# Nanobody variants against an SseB N-terminal domain protein

The target was an SseB protein N-terminal domain-containing protein from Williamsia, possibly one domain of it. Its binding site combined largely hydrophobic strands and helices with a polar loop.

Target sequence: MDFEQERAAFFAGYGQADSLMSSLRDQRLFVPLDVDGQLFTLMLADVPWMVAFTSIDRLRAFSDAAERDPVAVRLTEVAAGVLIDEVITRGPVPTGLVVDAHSSDVMVFPPDVLDQGRGSV

Starting nanobody (VHH): QVQLVESGGGLVQAGGSLRLSCAASGFTVEIATMAWYRQAPGKQRELVAAIMIFGYKEYADFVKGRFTISRGNAKNTVYLQMNSLSVEDTAVYYCATSRGGGIFSNLDYWGQGTQVTVSS

In silico complex, binder last:
Amino acid sequence: MDFEQERAAFFAGYGQADSLMSSLRDQRLFVPLDVDGQLFTLMLADVPWMVAFTSIDRLRAFSDAAERDPVAVRLTEVAAGVLIDEVITRGPVPTGLVVDAHSSDVMVFPPDVLDQGRGSV
Amino acid sequence: QVQLVESGGGLVQAGGSLRLSCAASGFTVEIATMAWYRQAPGKQRELVAAIMIFGYKEYADFVKGRFTISRGNAKNTVYLQMNSLSVEDTAVYYCATSRGGGIFSNLDYWGQGTQVTVSS
């Protein structure tokens, strides 16, 4: 099953965490960039959080709610596995991932889940 | 250990208001999906309201406009302000959380519930 189907199964209470994490890694995500071309993060509860979206429309909805200029928002598209392995876990600070923020489909992956989610989750 | 303790229930006349509280320990409510559910006698448990990371909120269609979910991060507590109550709102109200996901699945932890009774 793809990530959207695994997420729905997980929300319905019959999903498996390993299947969810495997499908996440193959999911292509749209990631907002700041004006310097760096990946955008938000600080919450003393942890930096990277936000990523399964569609451009979801990214725009988040940007509108955060009072960002949606026409000026720069983005890149990347497989979530690449984002996790090459950016998040290589950073100097434990960083979490939030997929589809500002929607009922939001899924939060704290830093320890991403570190433990190194393939084994 | 994760714990959720609801309070603020009671008897109220129709048209009245109550504020429910859910004090959480063992995790940070600020990043969690926190939800209020209710169960009336003979009915299935149903979502009332949820609050998610970055302050995003969802409400069931039946409570839109009357109830407001919020959180007090300093007290690690989630609130449900209930206004314009009617007898149909009589139920046990539960606080619940999911540590890693959305609002409808894998709610791993539930409070014991607090009774709300609305008299006509």

Numbering runs sequentially along each chain, without an antibody scheme. All structures were modelled and all binding effects predicted from them, rather than measured.

Initially, the binder's Glu30 and Ile31, in its first binding loop (CDR1), rested against target Leu44. In CDR2, Ile53 and Phe54 covered hydrophobic strand residues, while Tyr56 met target His102 and Ser103. In CDR3, Gly100 and Gly102 made backbone hydrogen bonds with target Val108 and Val106, respectively. Each round mutated the template, meaning the best design so far.

## Round 1: M52A+S98N+S105G

The predicted effect of M52A+S98N+S105G was stronger binding, and this variant became the template. Binder Met52 had packed against target Val106, which alanine only grazed. Ser105 had contacted target Phe11 and hydrogen-bonded to its backbone, whereas glycine merely brushed that area. Position 98 had no stable contact before or after. The pose shifted, but these diminished contacts did not explain the gain.

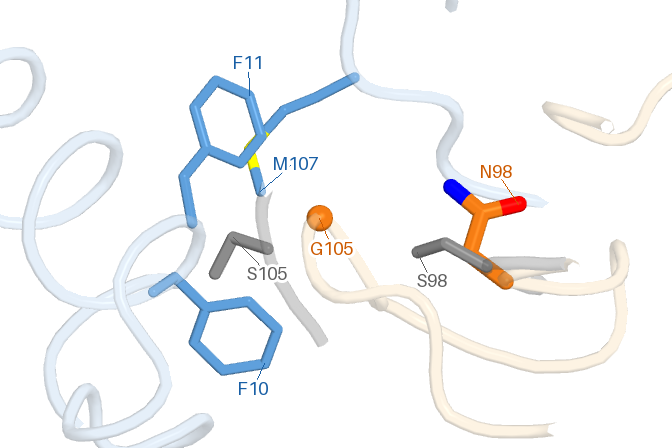
S105G and S98N near target Phe10, Phe11 and Met107, with the old binder overlaid on the new pose, old side chains gray, new ones orange and target residues blue. Only one of the repeated predictions is pictured each time, with dashes for its possible hydrogen bonds; the text goes by what most predictions agree on, which may be fewer bonds.

## Round 2: G101F+F104I+G105R

The binder with G101F+F104I+G105R was predicted to outbind the template by a wide margin, and all three mutations were carried forward.

Binder Gly101 had made no lasting contact. In a shifted pose, Phe101 nestled among target Phe10, Ala17, Leu20, Met21, Met107 and Phe109, and formed a backbone hydrogen bond with Val108. An aromatic ring suits such a pocket because it shields nonpolar surface from water. Binder position 104 exchanged a glancing contact with target Phe10 for packing against target Ser104, and Arg105 lay against target Phe11.

Elsewhere, binder Ile53 and Phe54 gained target Trp49, while Ile103 left target Phe109 and Val113 and gained Phe11. Pocket filling plausibly contributed, although no mutation was tested alone.

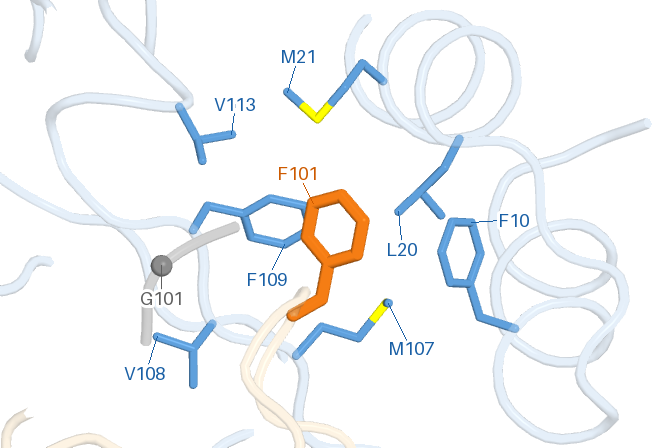
G101F among target Phe10, Leu20, Met21 and Phe109, with the old binder overlaid on the new pose.

## Round 3: I31W+E58N+F101H

Following I31W+E58N+F101H, the binder was predicted to bind far more weakly, and the template stayed. No reliable pose emerged, leaving only the old contacts to reason from. Polar histidine may have suited Phe101's pocket poorly, and tryptophan may have crowded target Leu44 and Trp49, where Ile31 had fitted. Binder Glu58 had only skimmed target Ser104.

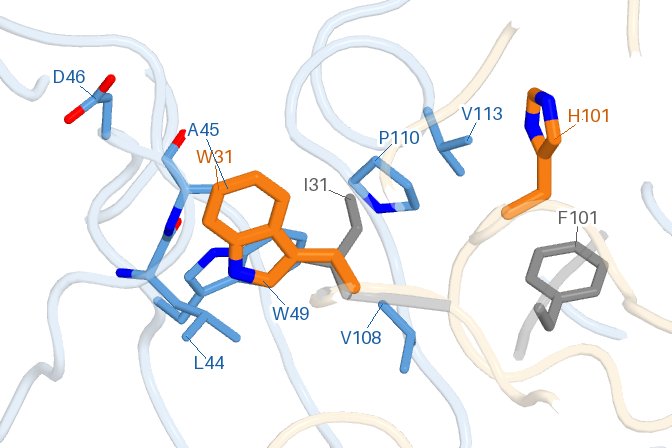
F101H and I31W overlaid on the template's pose, with target Leu44, Trp49 and Val108.

## Round 4: K57T+I103G+I104P

The expected effect of K57T+I103G+I104P was much weaker binding. Glycine gave up binder Ile103's packing against target Phe10, Phe11 and Met107, Pro104 scarcely reached target Ser104, and position 57 stayed out of steady contact. Binder Phe101 and Asn106 also lost their hydrogen bonds to the backbones of target Val108 and Phe10. Flexible glycine beside rigid proline may have reshaped CDR3.

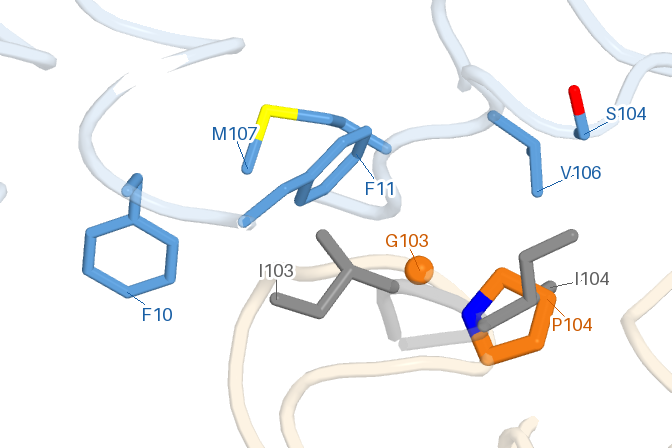
I103G and I104P beside target Phe10, Phe11, Ser104 and Met107.

## Round 5: F54V+Y56L+I103M

The binder with F54V+Y56L+I103M fell far below the template in predicted binding and could not be placed reliably. Binder Phe54 had occupied a broad patch including target Leu42, Leu44, Trp49, Val51 and Val98, which valine was probably too small to cover. The other mutations altered the side chains facing the target's polar loop and Phe10, so the cause remained uncertain.

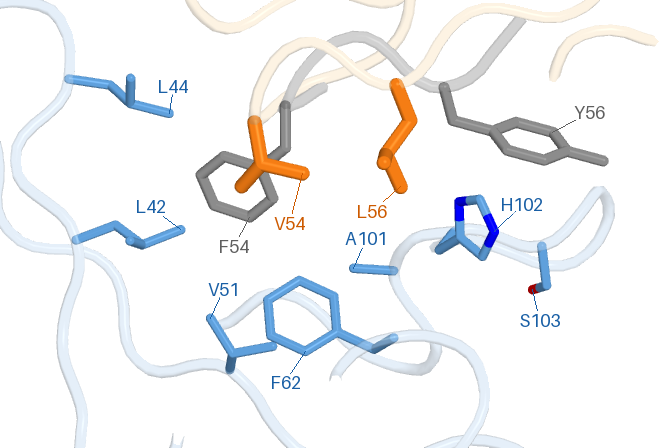
F54V and Y56L with target Leu42, Leu44, Val51 and His102.

## Round 6: I31L+F101Y+I103V

Following I31L+F101Y+I103V, the modelled binder bound more weakly. Leu31 kept target Leu44 and Trp49 and added Ala45. Tyr101, however, lost the pocket contacts and only brushed target Val108 and Val113, suggesting that its hydroxyl was hard to bury in a nonpolar space. Binder Val103 hardly reached target Phe10, and Arg105 lost its packing against target Phe11.

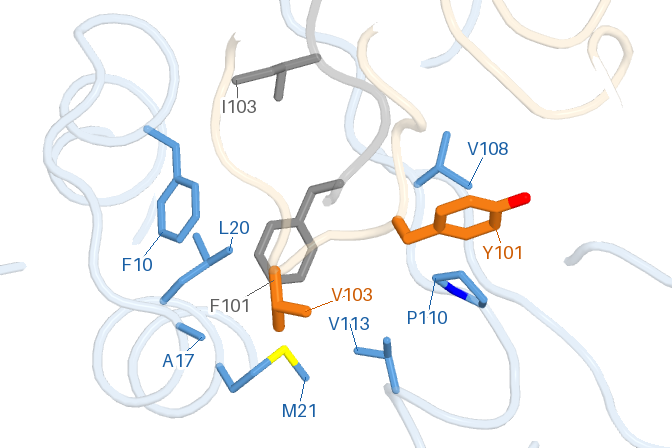
F101Y and I103V with target Phe10, Leu20, Val108 and Val113.

## Round 7: I53T+Y56T+I103A

The expected effect of I53T+Y56T+I103A was far weaker binding, and the pose was unresolved. Binder Ile53 had contacted target Leu44, Trp49, Val98 and Val108, an oily setting for threonine's hydroxyl. Tyr56 and Ile103 also gave way to smaller residues, so the loss may have reflected thinner packing across the site.

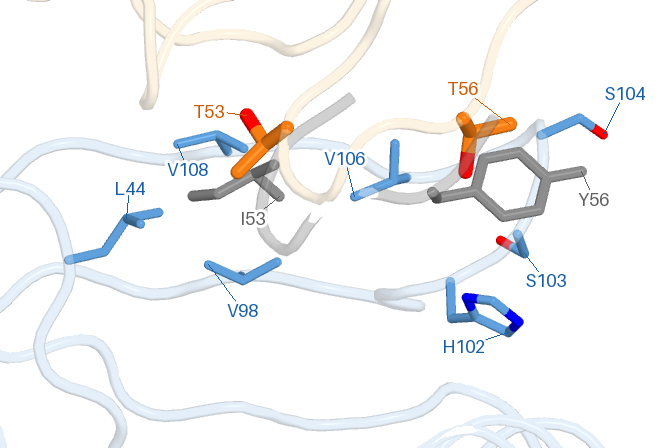
I53T and Y56T with target Leu44, Val98, His102 and Val108.

## Round 8: E30R+Y56F+F101Y

The binder with E30R+Y56F+F101Y was predicted to underperform the template severely, and it had no dependable pose. Arginine reversed the charge at binder position 30, beside target Leu44 and Ala45. The aromatic swaps removed a hydroxyl near the polar loop and added one to the ring that had filled the nonpolar pocket, plausibly a mismatch in both places.

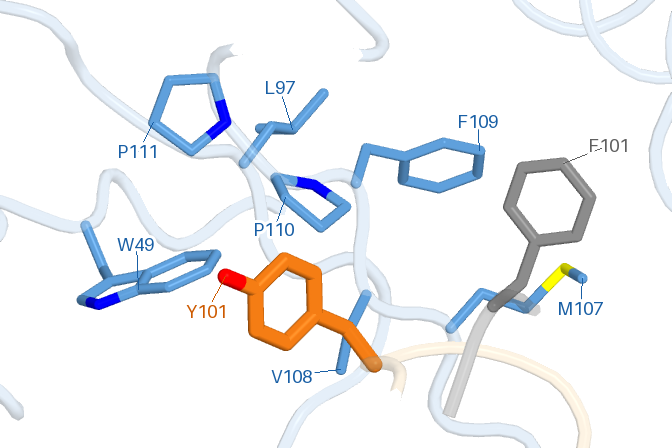
F101Y overlaid on the template's pose, with target Met107, Val108 and Phe109.

## Round 9: I53M+I103M+N106S

Following I53M+I103M+N106S, computed binding was much weaker. Yet both methionines kept the isoleucines' partners, and binder Ser106 retained the hydrogen bond to target Phe10 while adding packing against Phe11. Binder Phe54 did lose target Trp49, and Tyr56 lost target Ser104. These modest changes hardly explained so large a drop, though flexible methionine may cost more to hold in place than branched isoleucine.

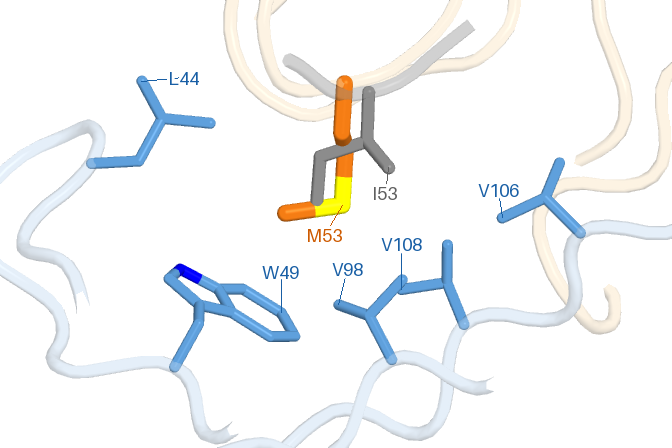
I53M among target Leu44, Trp49, Val98 and Val108.

## Round 10: I31V+I103G+R105Y

The predicted effect of I31V+I103G+R105Y was binding neither appreciably stronger nor weaker, so the template was kept. Val31 preserved contact with target Leu44 and Trp49. Gly103 surrendered most of isoleucine's packing, but Tyr105 kept target Phe11 and added Ser104, while binder Asn106 gained Phe11 and Phe101 gained target Val113. Target Val108 lost contact with binder Ile53, and its backbone hydrogen bond passed from Phe101 to Gly102.

The gains may have offset the losses. Since I103G was tolerated here, the missing side chain alone seemed insufficient to explain round 4.

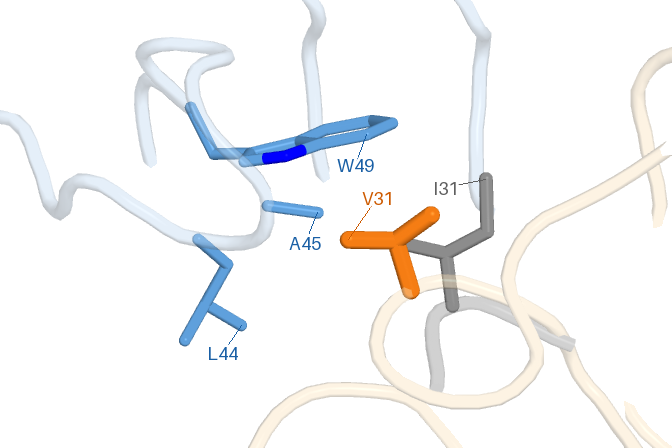
I31V beside target Leu44, Ala45 and Trp49.

## Round 11: G55D+E58L+R105Y

The binder with G55D+E58L+R105Y trailed far behind the template in predicted binding. Position 55 still made no stable contact, Leu58 lost a faint touch with target Ser104, and Tyr105 kept target Phe11. Binder Asn106 lost its hydrogen bond to target Phe10. With R105Y tolerated in round 10, suspicion fell on the CDR2 mutations, perhaps through loop shape, but their contacts offered little explanation.

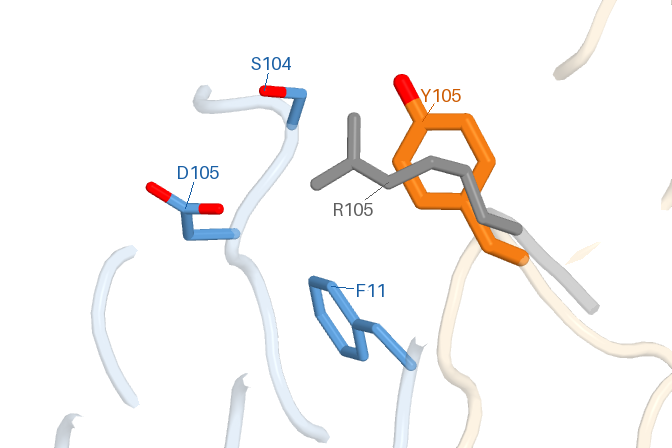
R105Y with target Phe11, Ser104 and Asp105.

## Round 12: Y56H+E58L+G102V

Following Y56H+E58L+G102V, the binder was expected to bind far more weakly, and its placement was uncertain. Binder Gly102 had lain close to target Val106 and Val108, where valine might have crowded the strand or strained CDR3. Changing Tyr56 and Glu58 could also have disturbed the fit against the target's polar loop.

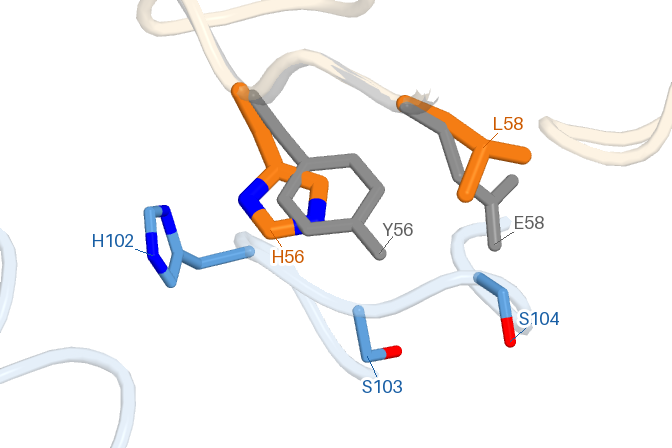
Y56H and E58L overlaid on the template's pose, with target His102, Ser103 and Ser104.

## Round 13: Y56N+F101S+R105N

The predicted effect of Y56N+F101S+R105N was much weaker binding, with no trustworthy pose. Smaller polar residues replaced the side chains that had met the target's polar loop, pocket and Phe11. Serine presumably could not fill the space that binder Phe101 had occupied, although its share of the loss could not be separated.

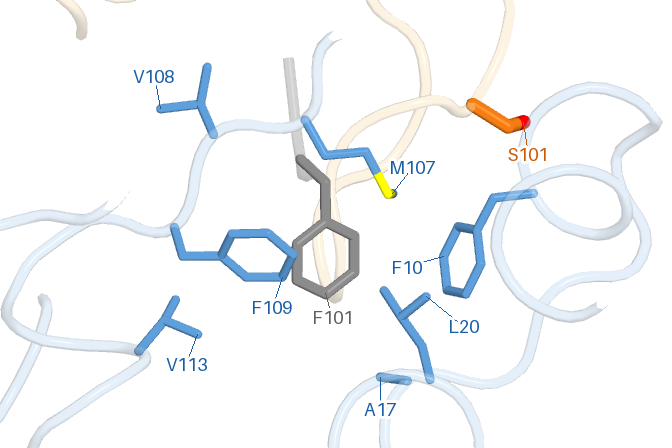
F101S overlaid on the template's pose, with target Phe10, Ala17, Leu20 and Phe109.

## Round 14: Y56F+E58M+F101Y

The binder with Y56F+E58M+F101Y was computed to underperform the template greatly, and no convincing complex formed. Binder Glu58 had been peripheral, whereas Tyr56 had lined the polar loop and Phe101 the pocket. Both variants pairing Y56F with F101Y fared worse than that of round 6, hinting that Tyr56's hydroxyl mattered, though the accompanying mutations differed.

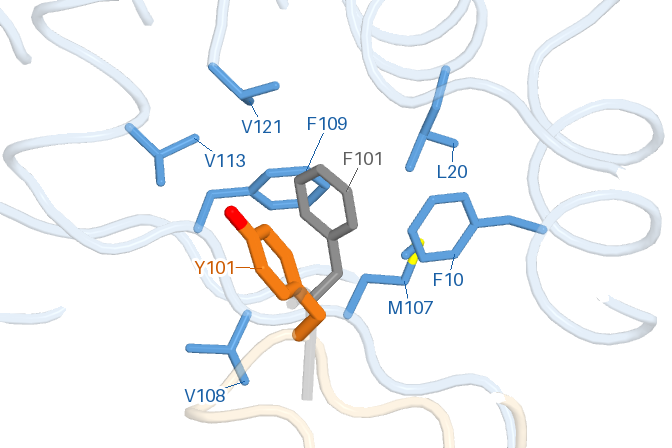
F101Y with target Phe10, Leu20, Met107 and Phe109.

## Round 15: I53R+F101Y+G102A

Following I53R+F101Y+G102A, predicted binding was far weaker, and the pose remained unsettled. Arginine brought a charge to binder position 53, which had faced hydrophobic strands, and burying an unpaired charge is costly. Tyr101 probably repeated the pocket mismatch, while Ala102 added a methyl group where glycine had approached target Val106 and Val108.

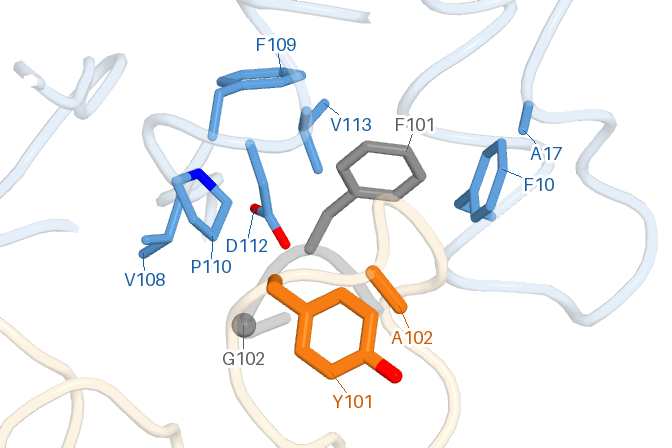
F101Y and G102A overlaid on the template's pose, with target Phe10, Val108 and Phe109.

## Round 16: E30W+Y56L+R105W

The expected effect of E30W+Y56L+R105W was a large loss of binding, and the new contacts could not be assigned. Tryptophan may have been too bulky where binder Glu30 had met target Leu44 and Ala45, or where Arg105 had met target Phe11. Leucine also removed the aromatic ring facing the polar loop.

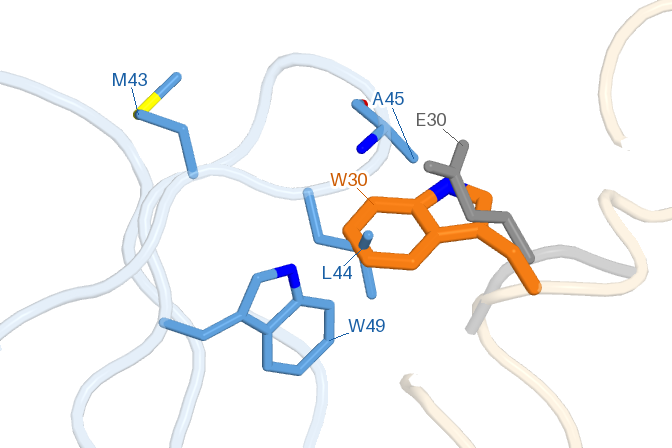
E30W overlaid on the template's pose, with target Leu44, Ala45 and Trp49.

## Round 17: E30I+Y56W+R105K

The binder with E30I+Y56W+R105K was predicted to fall far short of the template. Ile30 kept target Leu44 but not Ala45, Trp56 retained tyrosine's partners, and Lys105 no longer held target Phe11. The pose shifted, with binder Ile103 losing target Phe10 and Phe11, and Ile104 losing target Ser104. Preserved contacts in CDR2 thus accompanied a looser CDR3, a possible source of the decline.

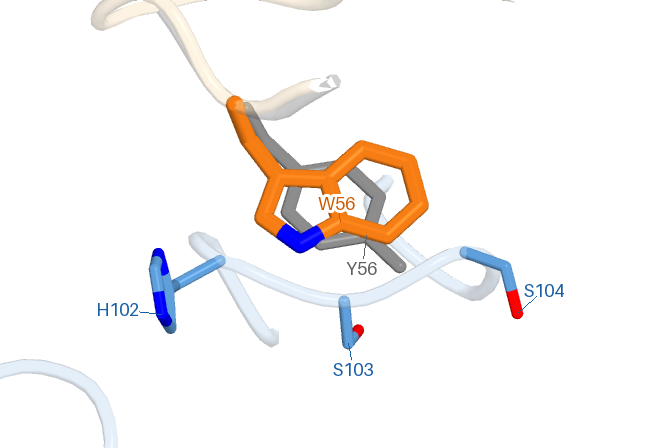
Y56W against target His102, Ser103 and Ser104.

## Round 18: I31V+F101L+G102P

Following I31V+F101L+G102P, the modelled binder bound much more weakly. Val31 again kept its partners, but in a shifted pose Leu101 only grazed target Val108 and Pro110, while Pro102 settled against target Phe10 and Phe109. Binder Phe54, Tyr56 and Ile103 lost target Trp49, Ser104 and Phe10, respectively. Leucine may have fitted the pocket poorly, or proline may have steered it away.

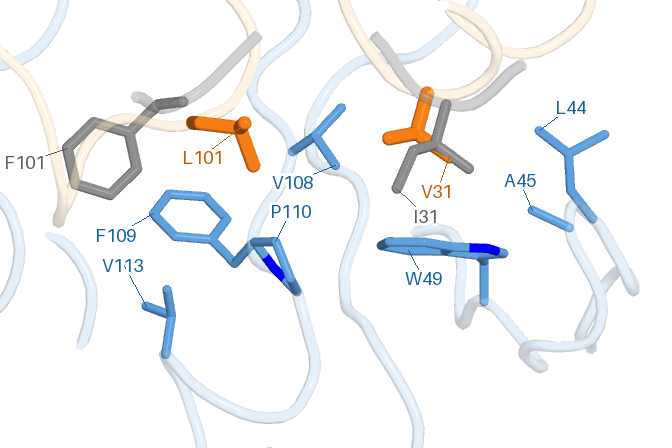
F101L and I31V with target Leu44, Trp49, Val108 and Pro110.

## The final design

The best design was that of round 2, carrying M52A+S98N+G101F+F104I+S105R relative to the start, and its predicted binding was far stronger than the starting nanobody's.

Final sequence: QVQLVESGGGLVQAGGSLRLSCAASGFTVEIATMAWYRQAPGKQRELVAAIAIFGYKEYADFVKGRFTISRGNAKNTVYLQMNSLSVEDTAVYYCATNRGFGIIRNLDYWGQGTQVTVSS

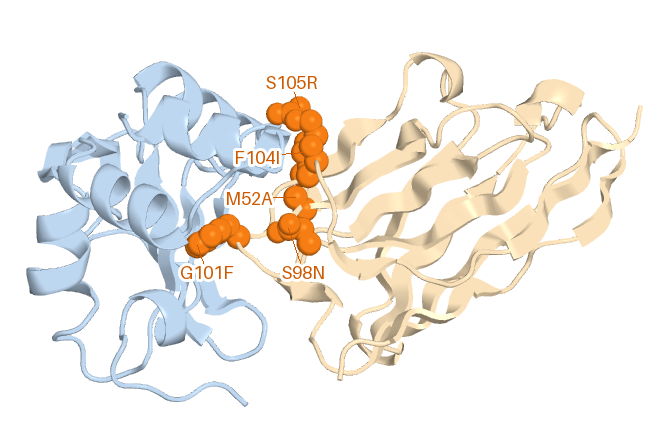
The final complex, with the target pale blue, the binder pale orange and side chains that differ from the start as orange spheres.

## What this target wants from a binder

The predictions favored two hydrophobic anchors, although grouped mutations left each position's role an inference. Binder Phe101 filled the pocket between the target's helices and its Met107 to Phe109 strand, pairing its backbone with Val108. Branched Ile53 and aromatic Phe54 covered the patch around target Leu44, Trp49 and Val98. Every variant replacing one of these binder residues ranked lower.

Around the anchors, the predictions favored binder Tyr56 along the polar loop, glycine at 102, a compact aliphatic residue at 31 beside Glu30, and Asn106 hydrogen-bonded to target Phe10. Binder Ile103 and Arg105 covered target Phe11, with Ile104 against target Ser104, but Gly103 with Tyr105 served comparably in one variant.

They disfavored polar, charged or smaller residues at the anchors, even a single added hydroxyl at 101. Variants introducing proline into CDR3, tryptophan at the rim or methionine in place of interface isoleucines also fared poorly.